Side-chain swaps in an antibody Fv against a bacterial toxin

Target, a bacterial toxin: MKTYSWDTKKNETLKKLRGISFEEIVYYLSAGHLMDVIDNNKYPDQSIFVIEMNKYIYLVPFKETENQITLITIFKSRKATKKYLKSRK

Starting Fv, with each chain numbered sequentially: VH: EVQLVESGGGLVQPGGSLRLSCAASGFSISSYKMSWVRQAPGKGLEWVASIWPSAGKIDYADSVKGRFTISADTSKNTAYLQMNSLRAEDTAVYYCARDDSNIRGMDLWGQGTLVTVSS VL: DIQMTQSPSSLSASVGDRVTITCRASQDIEAHLAWYQQKPGKAPKLLIYSAFFLQSGVPSRFSGSGSGTDFTLTISSLQPEDFATYYCQQDDSSLLTFGQGTKVEIK

This is the structural model for those sequences.
């Protein structure tokens, strides 16, 4: 079982300016809201969690070791929302 | 203590070639995306090329594709830009920069090296 | 190619002024935008990444906002060392592009 980590200062900025946190990401991961894990085209050492939250898709780039998952950032994606949710009905 | 130093700029005739070097110290280029960005005299910044040395992923601006080749030698901790078929519009200061995937921005730049393409 | 258009091209301001620079992308780039400061004869310096994160060592009077196509860099109280040229840059595409720059001059 791996632990999660992140930059604390970045997490506080995300809370303040976007109303989202890495703690919430961990909660949604544990609650089965992970829709996909994809490669990061821009940064090959990273993968991306594709997470549904409140009818939108959030993309969460991460790095992984044997014991730890480091969450890099969180962003809401209109493009991914269209791709993953547009035909869900 | 972390530093990028460009070299290899100079005066060259149209159609000529130059090879630029970007030597890194204080960190390993294998952990970063390395980019070349140029600035023509009195003009703005123009991205030229990028390489992720560990993955071998390379991208070029359309204006230089087919004429310029970016490469890296991680054993020498140095990135390169081979510039062939040079044109007057390639005249610029050439900067190298590193892009940290944790922040997603060019957080370290060299001082630049001047390339002048003139008859 | 994603085009980045900055406004204004230049502005004059006094120390203490609030300065606002805008950057418009030709397509939705989400929050994949950085801001740079450049002084004459020097390399650019990263100020803001991912539209709103402040780079380490950058004073808190700098802030970034926006998403999608419209982005803003704000200097809340202009200082003498802030007279420079500012560039936005998108990395939504692996083909990176910069805005044309905004020169901030002393009034």
């Amino acid at each position: 079982m791996k632990t999660y980590s992140w930059d604390t200062k970045k997490n506080e900025t995300l809370k303040k300016l976007r109303g989202i946190s890495f703690e919430e990401i961990v909660y949604y991961l544990s609650a089965g809201h992970l829709m996909d894990v994809i490669d990061n085209n821009k940064y090959p050492d990273q993968s991306i969690f594709v997470i549904e939250m409140n009818k939108y898709i959030y993309l969460v780039p991460f790095k992984e070791t044997e014991n730890q998952i480091t969450l890099i950032t969180i962003f809401k994606s209109r493009k991914a929302t269209k791709k993953y949710l547009k035909s869900r009905k | 203590e972390v530093q990028l130093v460009e070299s290899g700029g100079g005066l060259v005739q149209p159609g000529g070639s130059l090879r630029l070097s970007c030597a890194a110290s204080g960190f390993s280029i294998s952990s970063y995306k390395m980019s070349w960005v140029r600035q023509a005299p009195g003009k703005g910044l123009e991205w030229v090329a990028s390489i992720w040395p560990s993955a071998g992923k390379i991208d070029y601006a359309d204006s230089v594709k087919g004429r310029f080749t970016i490469s890296a030698d991680t054993s020498k901790n140095t990135a390169y830009l081979q510039m062939n078929s040079l044109r007057a519009e390639d005249t610029a200061v050439y900067y190298c920069a590193r892009d940290d995937s944790n922040i997603r921005g060019m957080d370290l730049w060299g001082q630049g090296t001047l390339v002048t393409v003139s008859s | 190619d994603i085009q980045m258009t900055q406004s204004p091209s230049s502005l004059s301001a006094s120390v203490g002024d609030r300065v606002t620079i805008t950057c418009r992308a030709s397509q939705d780039i989400e929050a994949h935008l950085a801001w740079y400061q450049q002084k004459p004869g020097k390399a650019p310096k990263l100020l803001i990444y991912s539209a709103f994160f402040l780079q380490s060592g950058v004073p808190s009077r700098f802030s970034g906002s926006g998403s999608g196509t419209d982005f803003t860099l704000t200097i809340s109280s202009l200082q003498p060392e802030d007279f420079a040229t500012y560039y936005c840059q998108q990395d939504d595409s692996s083909l990176l592009t910069f805005g044309q720059g905004t020169k901030v001059e002393i009034k």

All structures and effects were derived by comparing computer predictions, and none was measured.

(1) The first mutant carried light D92E in CDR-L3, where the aspartate formed a salt bridge with target K79 and a backbone hydrogen bond to K42. In this binder, the swap was predicted to leave binding about the same, and the starting design remained the current lead. Glutamate kept the salt bridge but lost the K42 bond, while light E30 gained a hydrogen bond to the backbone of target K79. These changes may have offset each other.

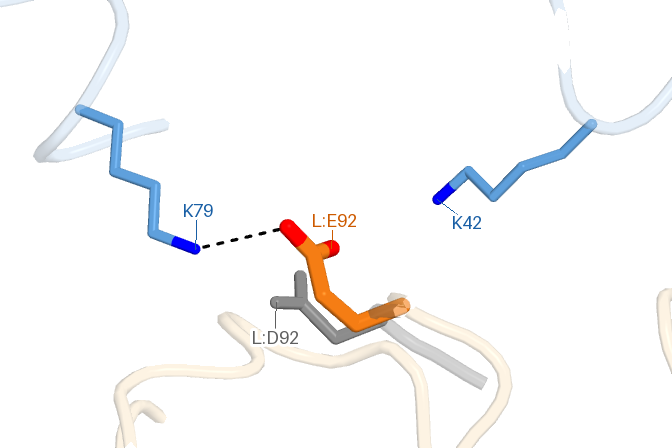
Light D92E is shown with the old side chain in gray, the new one in orange, and target K42 and K79 in blue. The close-ups each come from a single predicted structure, whose polar contacts are dashed; the discussion ignores those that don't recur across predictions.

(2) Heavy W52F replaced a CDR-H2 tryptophan that lay against target Y43 and P44. When it was modeled, the complex was stabilized, and this mutant became the current lead. Phenylalanine retained that packing and also reached target D45. Nearby, heavy K33 gained a hydrogen bond to the backbone of target K42 and heavy K57 met target N41, although heavy R104 came close to the like charge of K42. The smaller ring probably let this target loop settle closer.

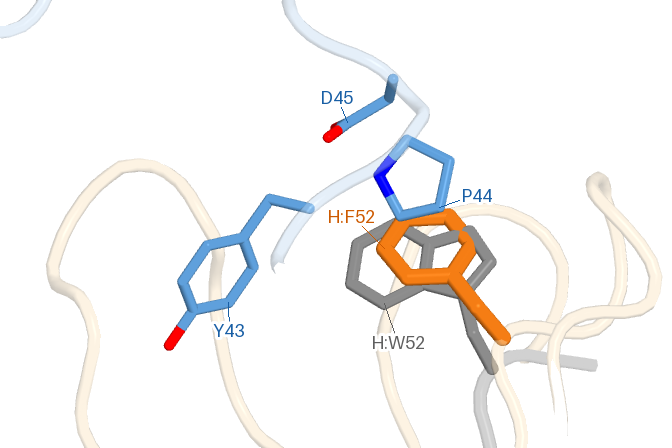
Heavy W52F is shown with target Y43, P44 and D45.

(3) Heavy R104M changed the CDR-H3 arginine that sat near target K42, rested on Y43 and P61, and hydrogen-bonded to Q46. Carrying this swap, the binder was expected to attach more firmly, and the swap was kept. Methionine preserved the packing, and light H32 gained a hydrogen bond to target K42. Relief of charge repulsion apparently outweighed the loss of the side-chain bonds from heavy R104 and S101 to target Q46.

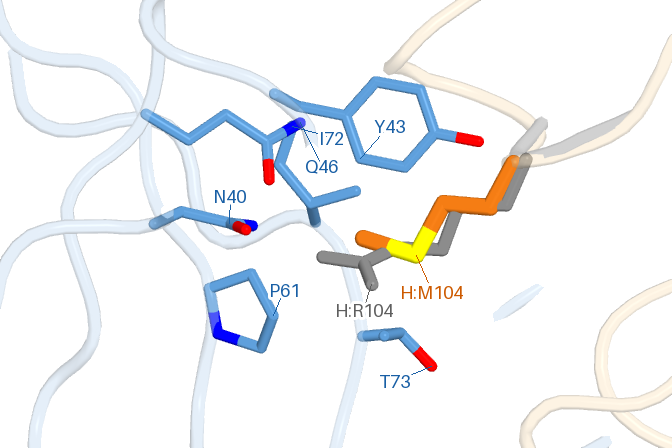
Heavy R104M is shown among target residues including Y43, Q46 and P61.

(4) Light D91E lengthened a CDR-L3 aspartate that hydrogen-bonded to target Y43 and made a backbone bond to K42. The swap did not appreciably alter predicted binding and was not carried forward. Glutamate kept the backbone bond and traded the Y43 bond for a salt bridge with target K42, seemingly an even exchange.

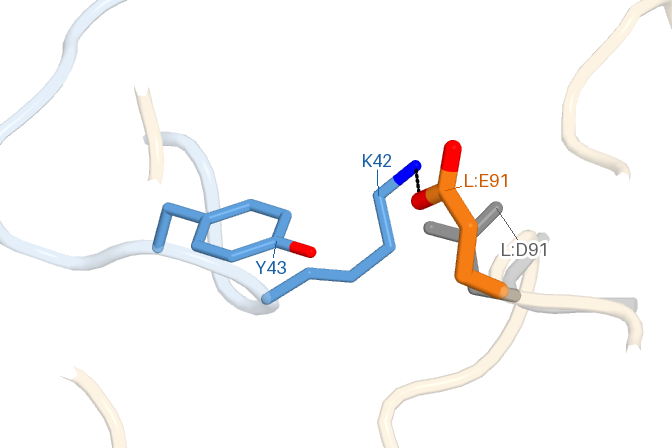
Light D91E is shown with target K42 and Y43.

(5) Heavy S101T added a methyl group to a CDR-H3 serine that touched target Y43, hydrogen-bonded to D45 and K63, and made a backbone bond to Q46. The modeled complex was destabilized, so the current lead stood. Threonine kept all these contacts and also pressed against target D45, but heavy K57 lost its bond to the backbone of target N41. The extra bulk may have nudged the target loop out of place.

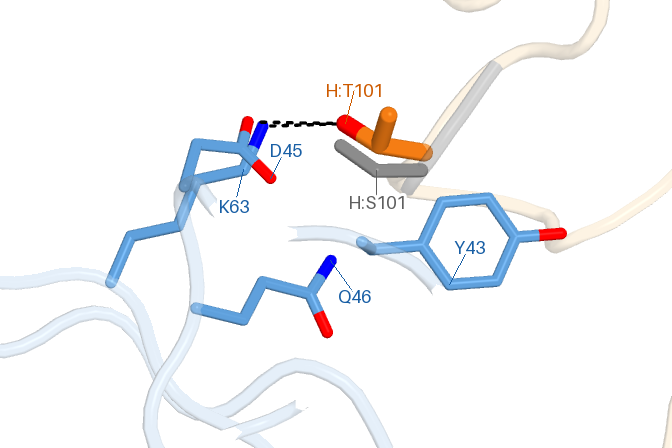
Heavy S101T is shown with target Y43, D45, Q46 and K63.

(6) Heavy S101E and heavy N102H changed the same serine and its neighbor, an asparagine with a hydrogen bond to target K63 and a backbone bond to K10. With both swaps, the binder was predicted to attach less firmly, and neither was kept. Glutamate formed a salt bridge with target K63 but placed its negative charge beside D45, while histidine gave up the K63 bond and leaned on I72. Heavy S54 gained a bond to target D45, and heavy K33 lost its packing against target Y43. Repulsion from D45 was a plausible cause, although neither swap was tested alone.

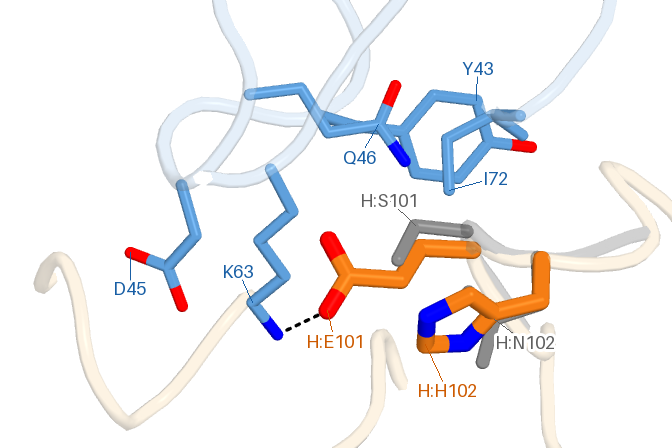
Heavy S101E and N102H are shown with target Y43, D45, Q46, K63 and I72.

(7) Light E30Y replaced a CDR-L1 glutamate that hydrogen-bonded to target S77 and lay along S77 and K79. In this binder, the swap reduced predicted binding and was dropped. Tyrosine kept the S77 contacts but rested on target F75 instead of K79, and light D92 lost its salt bridge to that lysine. An acid probably suited the basic stretch around target R78 and K79 better than a neutral ring did.

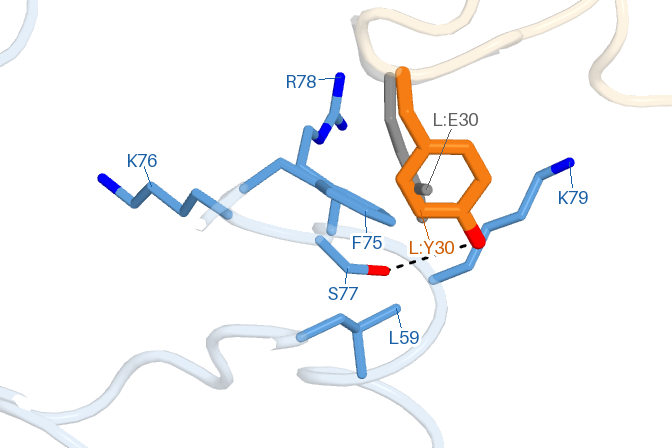
Light E30Y is shown among target residues including F75, S77, R78 and K79.

(8) Light E30P, at the same glutamate, was paired with light S94K, at a CDR-L3 serine that only grazed target N41 and K42. When the pair was modeled, the complex was destabilized, and the current lead was retained. Proline touched target S77 without a hydrogen bond and no longer reached K79, and light D28 lost its backbone bond to K79. The new lysine merely brushed target K42. A looser hold around S77 and K79 may have been responsible, but the effects of the swaps could not be separated.

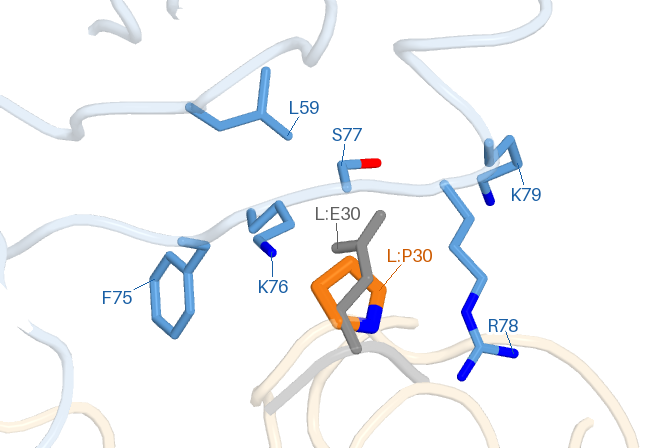
Light E30P is shown near target residues including F75, S77, R78 and K79.

(9) Heavy S101A removed the hydroxyl that bonded to target D45 and K63, and light Y49D replaced a framework tyrosine in marginal contact with target K10. Carrying both, the binder was expected to attach far less firmly, and the mutant was set aside. Alanine kept only the Y43 packing and the Q46 backbone bond, and the aspartate found no lasting partner. Heavy K33 lost its packing against target Y43, though heavy M104 reached target T73. The missing hydroxyl bonds likely mattered, but the framework swap may also have contributed.

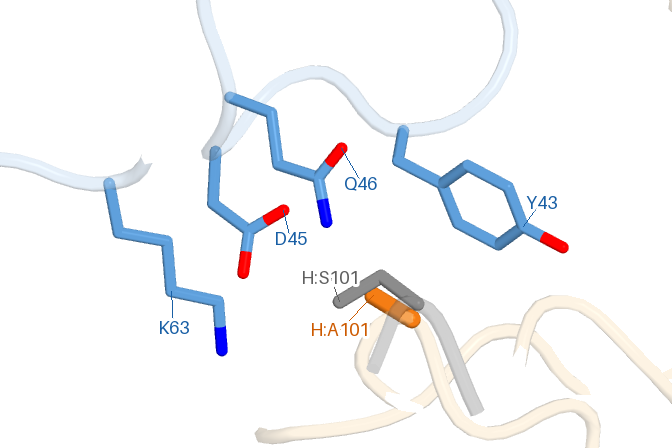
Heavy S101A is shown with target Y43, D45, Q46 and K63.

(10) Heavy N102D changed the asparagine bonded to target K63 and K10, while light A31E changed a CDR-L1 alanine that had no persistent contact. Together, the swaps boosted predicted binding, and both entered the current lead. Aspartate kept the K10 backbone bond and formed a salt bridge with target K63, and glutamate bridged to target R18 and lay against F75. Light E30 gained bonds to the backbone of target R78 and K79, and heavy S101 packed against target Q46, while light H32 lost its bond to target K42. Pairing acids with basic target residues probably explained the gain, though neither swap could be credited alone.

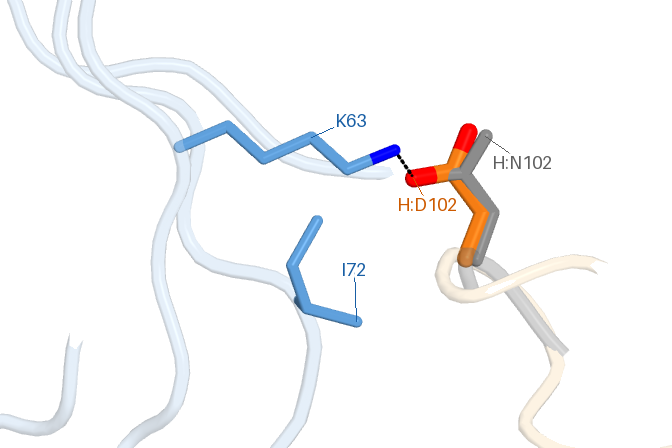
Heavy N102D is shown with target K63 and I72.

(11) Heavy S101L put leucine in place of the serine that now nestled against target Y43 and Q46 and still bonded to D45 and K63. The modeled complex was strongly destabilized, and the swap was rejected. Leucine held only the Y43 packing and the Q46 backbone bond. Heavy K33 lost its contacts with target K42 and Y43, and light E31 came away from target F75. A bulky nonpolar group apparently both removed hydrogen bonds and disturbed the surrounding fit.

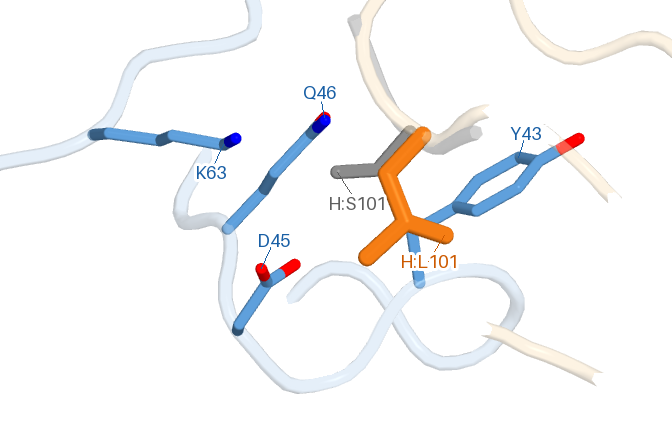
Heavy S101L is shown with target Y43, D45, Q46 and K63.

(12) Light E31D shortened the newly added glutamate, which paired with target R18 and touched F75. The binder was predicted to attach with about equal firmness, so glutamate stayed. Aspartate preserved both interactions, and light G66 gained a backbone bond to target R18, while light E30 lost its bonds to the backbone of target R78 and K79. Either length of acid seemed able to serve here.

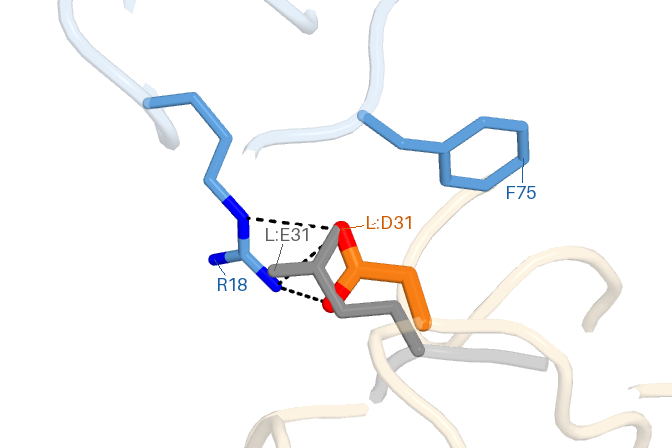
Light E31D is shown with target R18 and F75.

(13) Light F53L replaced a CDR-L2 phenylalanine lying on the helical target residues K10, T13 and L14. In this binder, the swap made little difference to computed binding and was not adopted. Leucine still covered K10 and T13 but fell short of L14, which suggested that this particular contact contributed little.

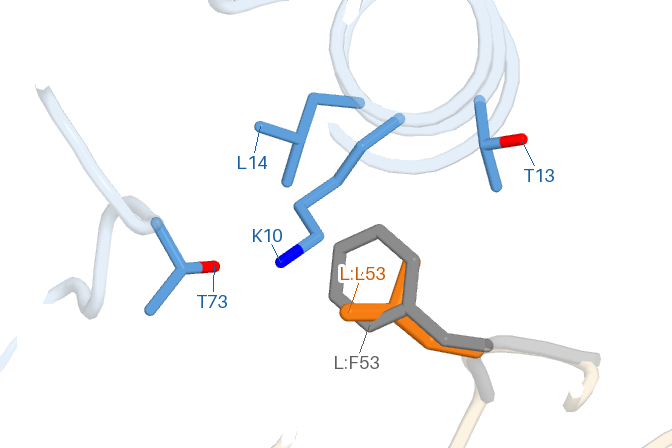
Light F53L is shown with target K10, T13, L14 and T73.

(14) Heavy S101T, at the serine bonded to target D45 and K63, was combined with light E30D, at the glutamate bonded to target S77 and the backbone of R78 and K79. When both were modeled, the complex was destabilized, and the current lead was unchanged. Threonine again kept its hydrogen bonds and pressed on target D45, while the shorter acid lost the K79 backbone bond. Because heavy S101T alone had been unfavorable in mutant 5, it could have accounted for this result, leaving the effect of light E30D uncertain.

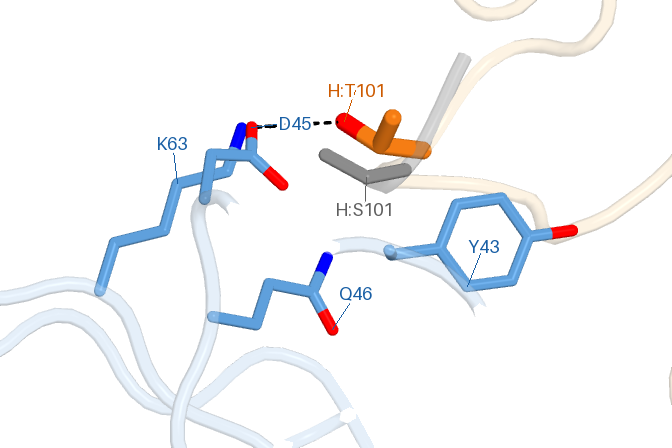
Heavy S101T is shown beside target Y43, D45, Q46 and K63.

(15) Light S50R enlarged a CDR-L2 serine that only skimmed target F75. Carrying it, the binder was expected to attach about as firmly as before, and the swap was not retained. Arginine made only glancing contact with target Y43. Gains elsewhere, including backbone bonds from light G66 to target R18 and from light D92 to target K42, may have balanced losses such as the packing of heavy M104 against target F75.

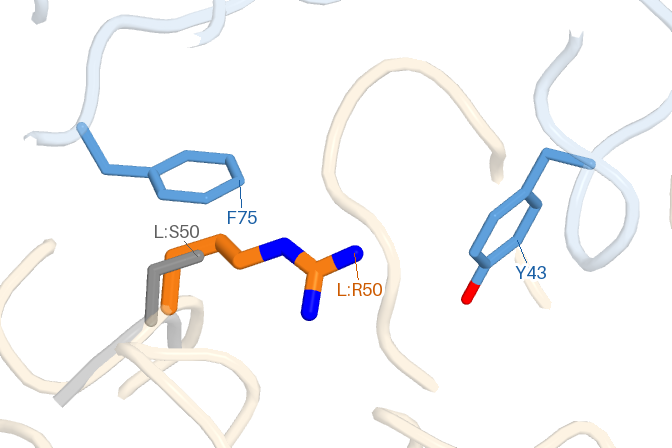
Light S50R is shown with target Y43 and F75.

The best design overall was mutant 10, which combined heavy W52F, R104M and N102D with light A31E. It was predicted to bind far better than the starting Fv, and its interface was modeled with confidence.

Final Fv: VH: EVQLVESGGGLVQPGGSLRLSCAASGFSISSYKMSWVRQAPGKGLEWVASIFPSAGKIDYADSVKGRFTISADTSKNTAYLQMNSLRAEDTAVYYCARDDSDIMGMDLWGQGTLVTVSS VL: DIQMTQSPSSLSASVGDRVTITCRASQDIEEHLAWYQQKPGKAPKLLIYSAFFLQSGVPSRFSGSGSGTDFTLTISSLQPEDFATYYCQQDDSSLLTFGQGTKVEIK

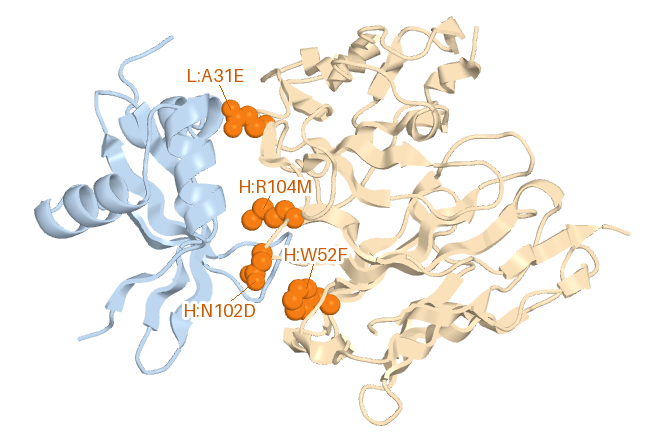
The whole final complex is shown with the target in pale blue, the binder in pale orange, and the side chains that differ from the start as orange spheres.

Taken together, the predictions favored a close heavy-chain fit around the target loop from N41 to Q46. Phenylalanine suited heavy 52 better than tryptophan, and uncharged methionine suited heavy 104, against target Y43, P61 and F75. Heavy K33, K57 and D99 and light D91 added hydrogen bonds to this loop. Heavy 101 appeared to need a small side chain with a hydroxyl for target D45 and K63, since every mutant that replaced the serine fared worse.

Around this center, the favored design set acids against the target's basic residues: heavy D102 against K63, light E31 against R18, light D28 against R78 and light D92 against K79, with light E30 holding target S77 through K79. Light F52 and F53 supplied hydrophobic cover for the target helix around T13 and L14, where leucine also served at light 53. Either acid was tolerated at light 31, 91 and 92. The predictions argued against added bulk or loss of the hydroxyl at heavy 101, a positive charge at heavy 104 beside target K42, and removal of the acid at light 30.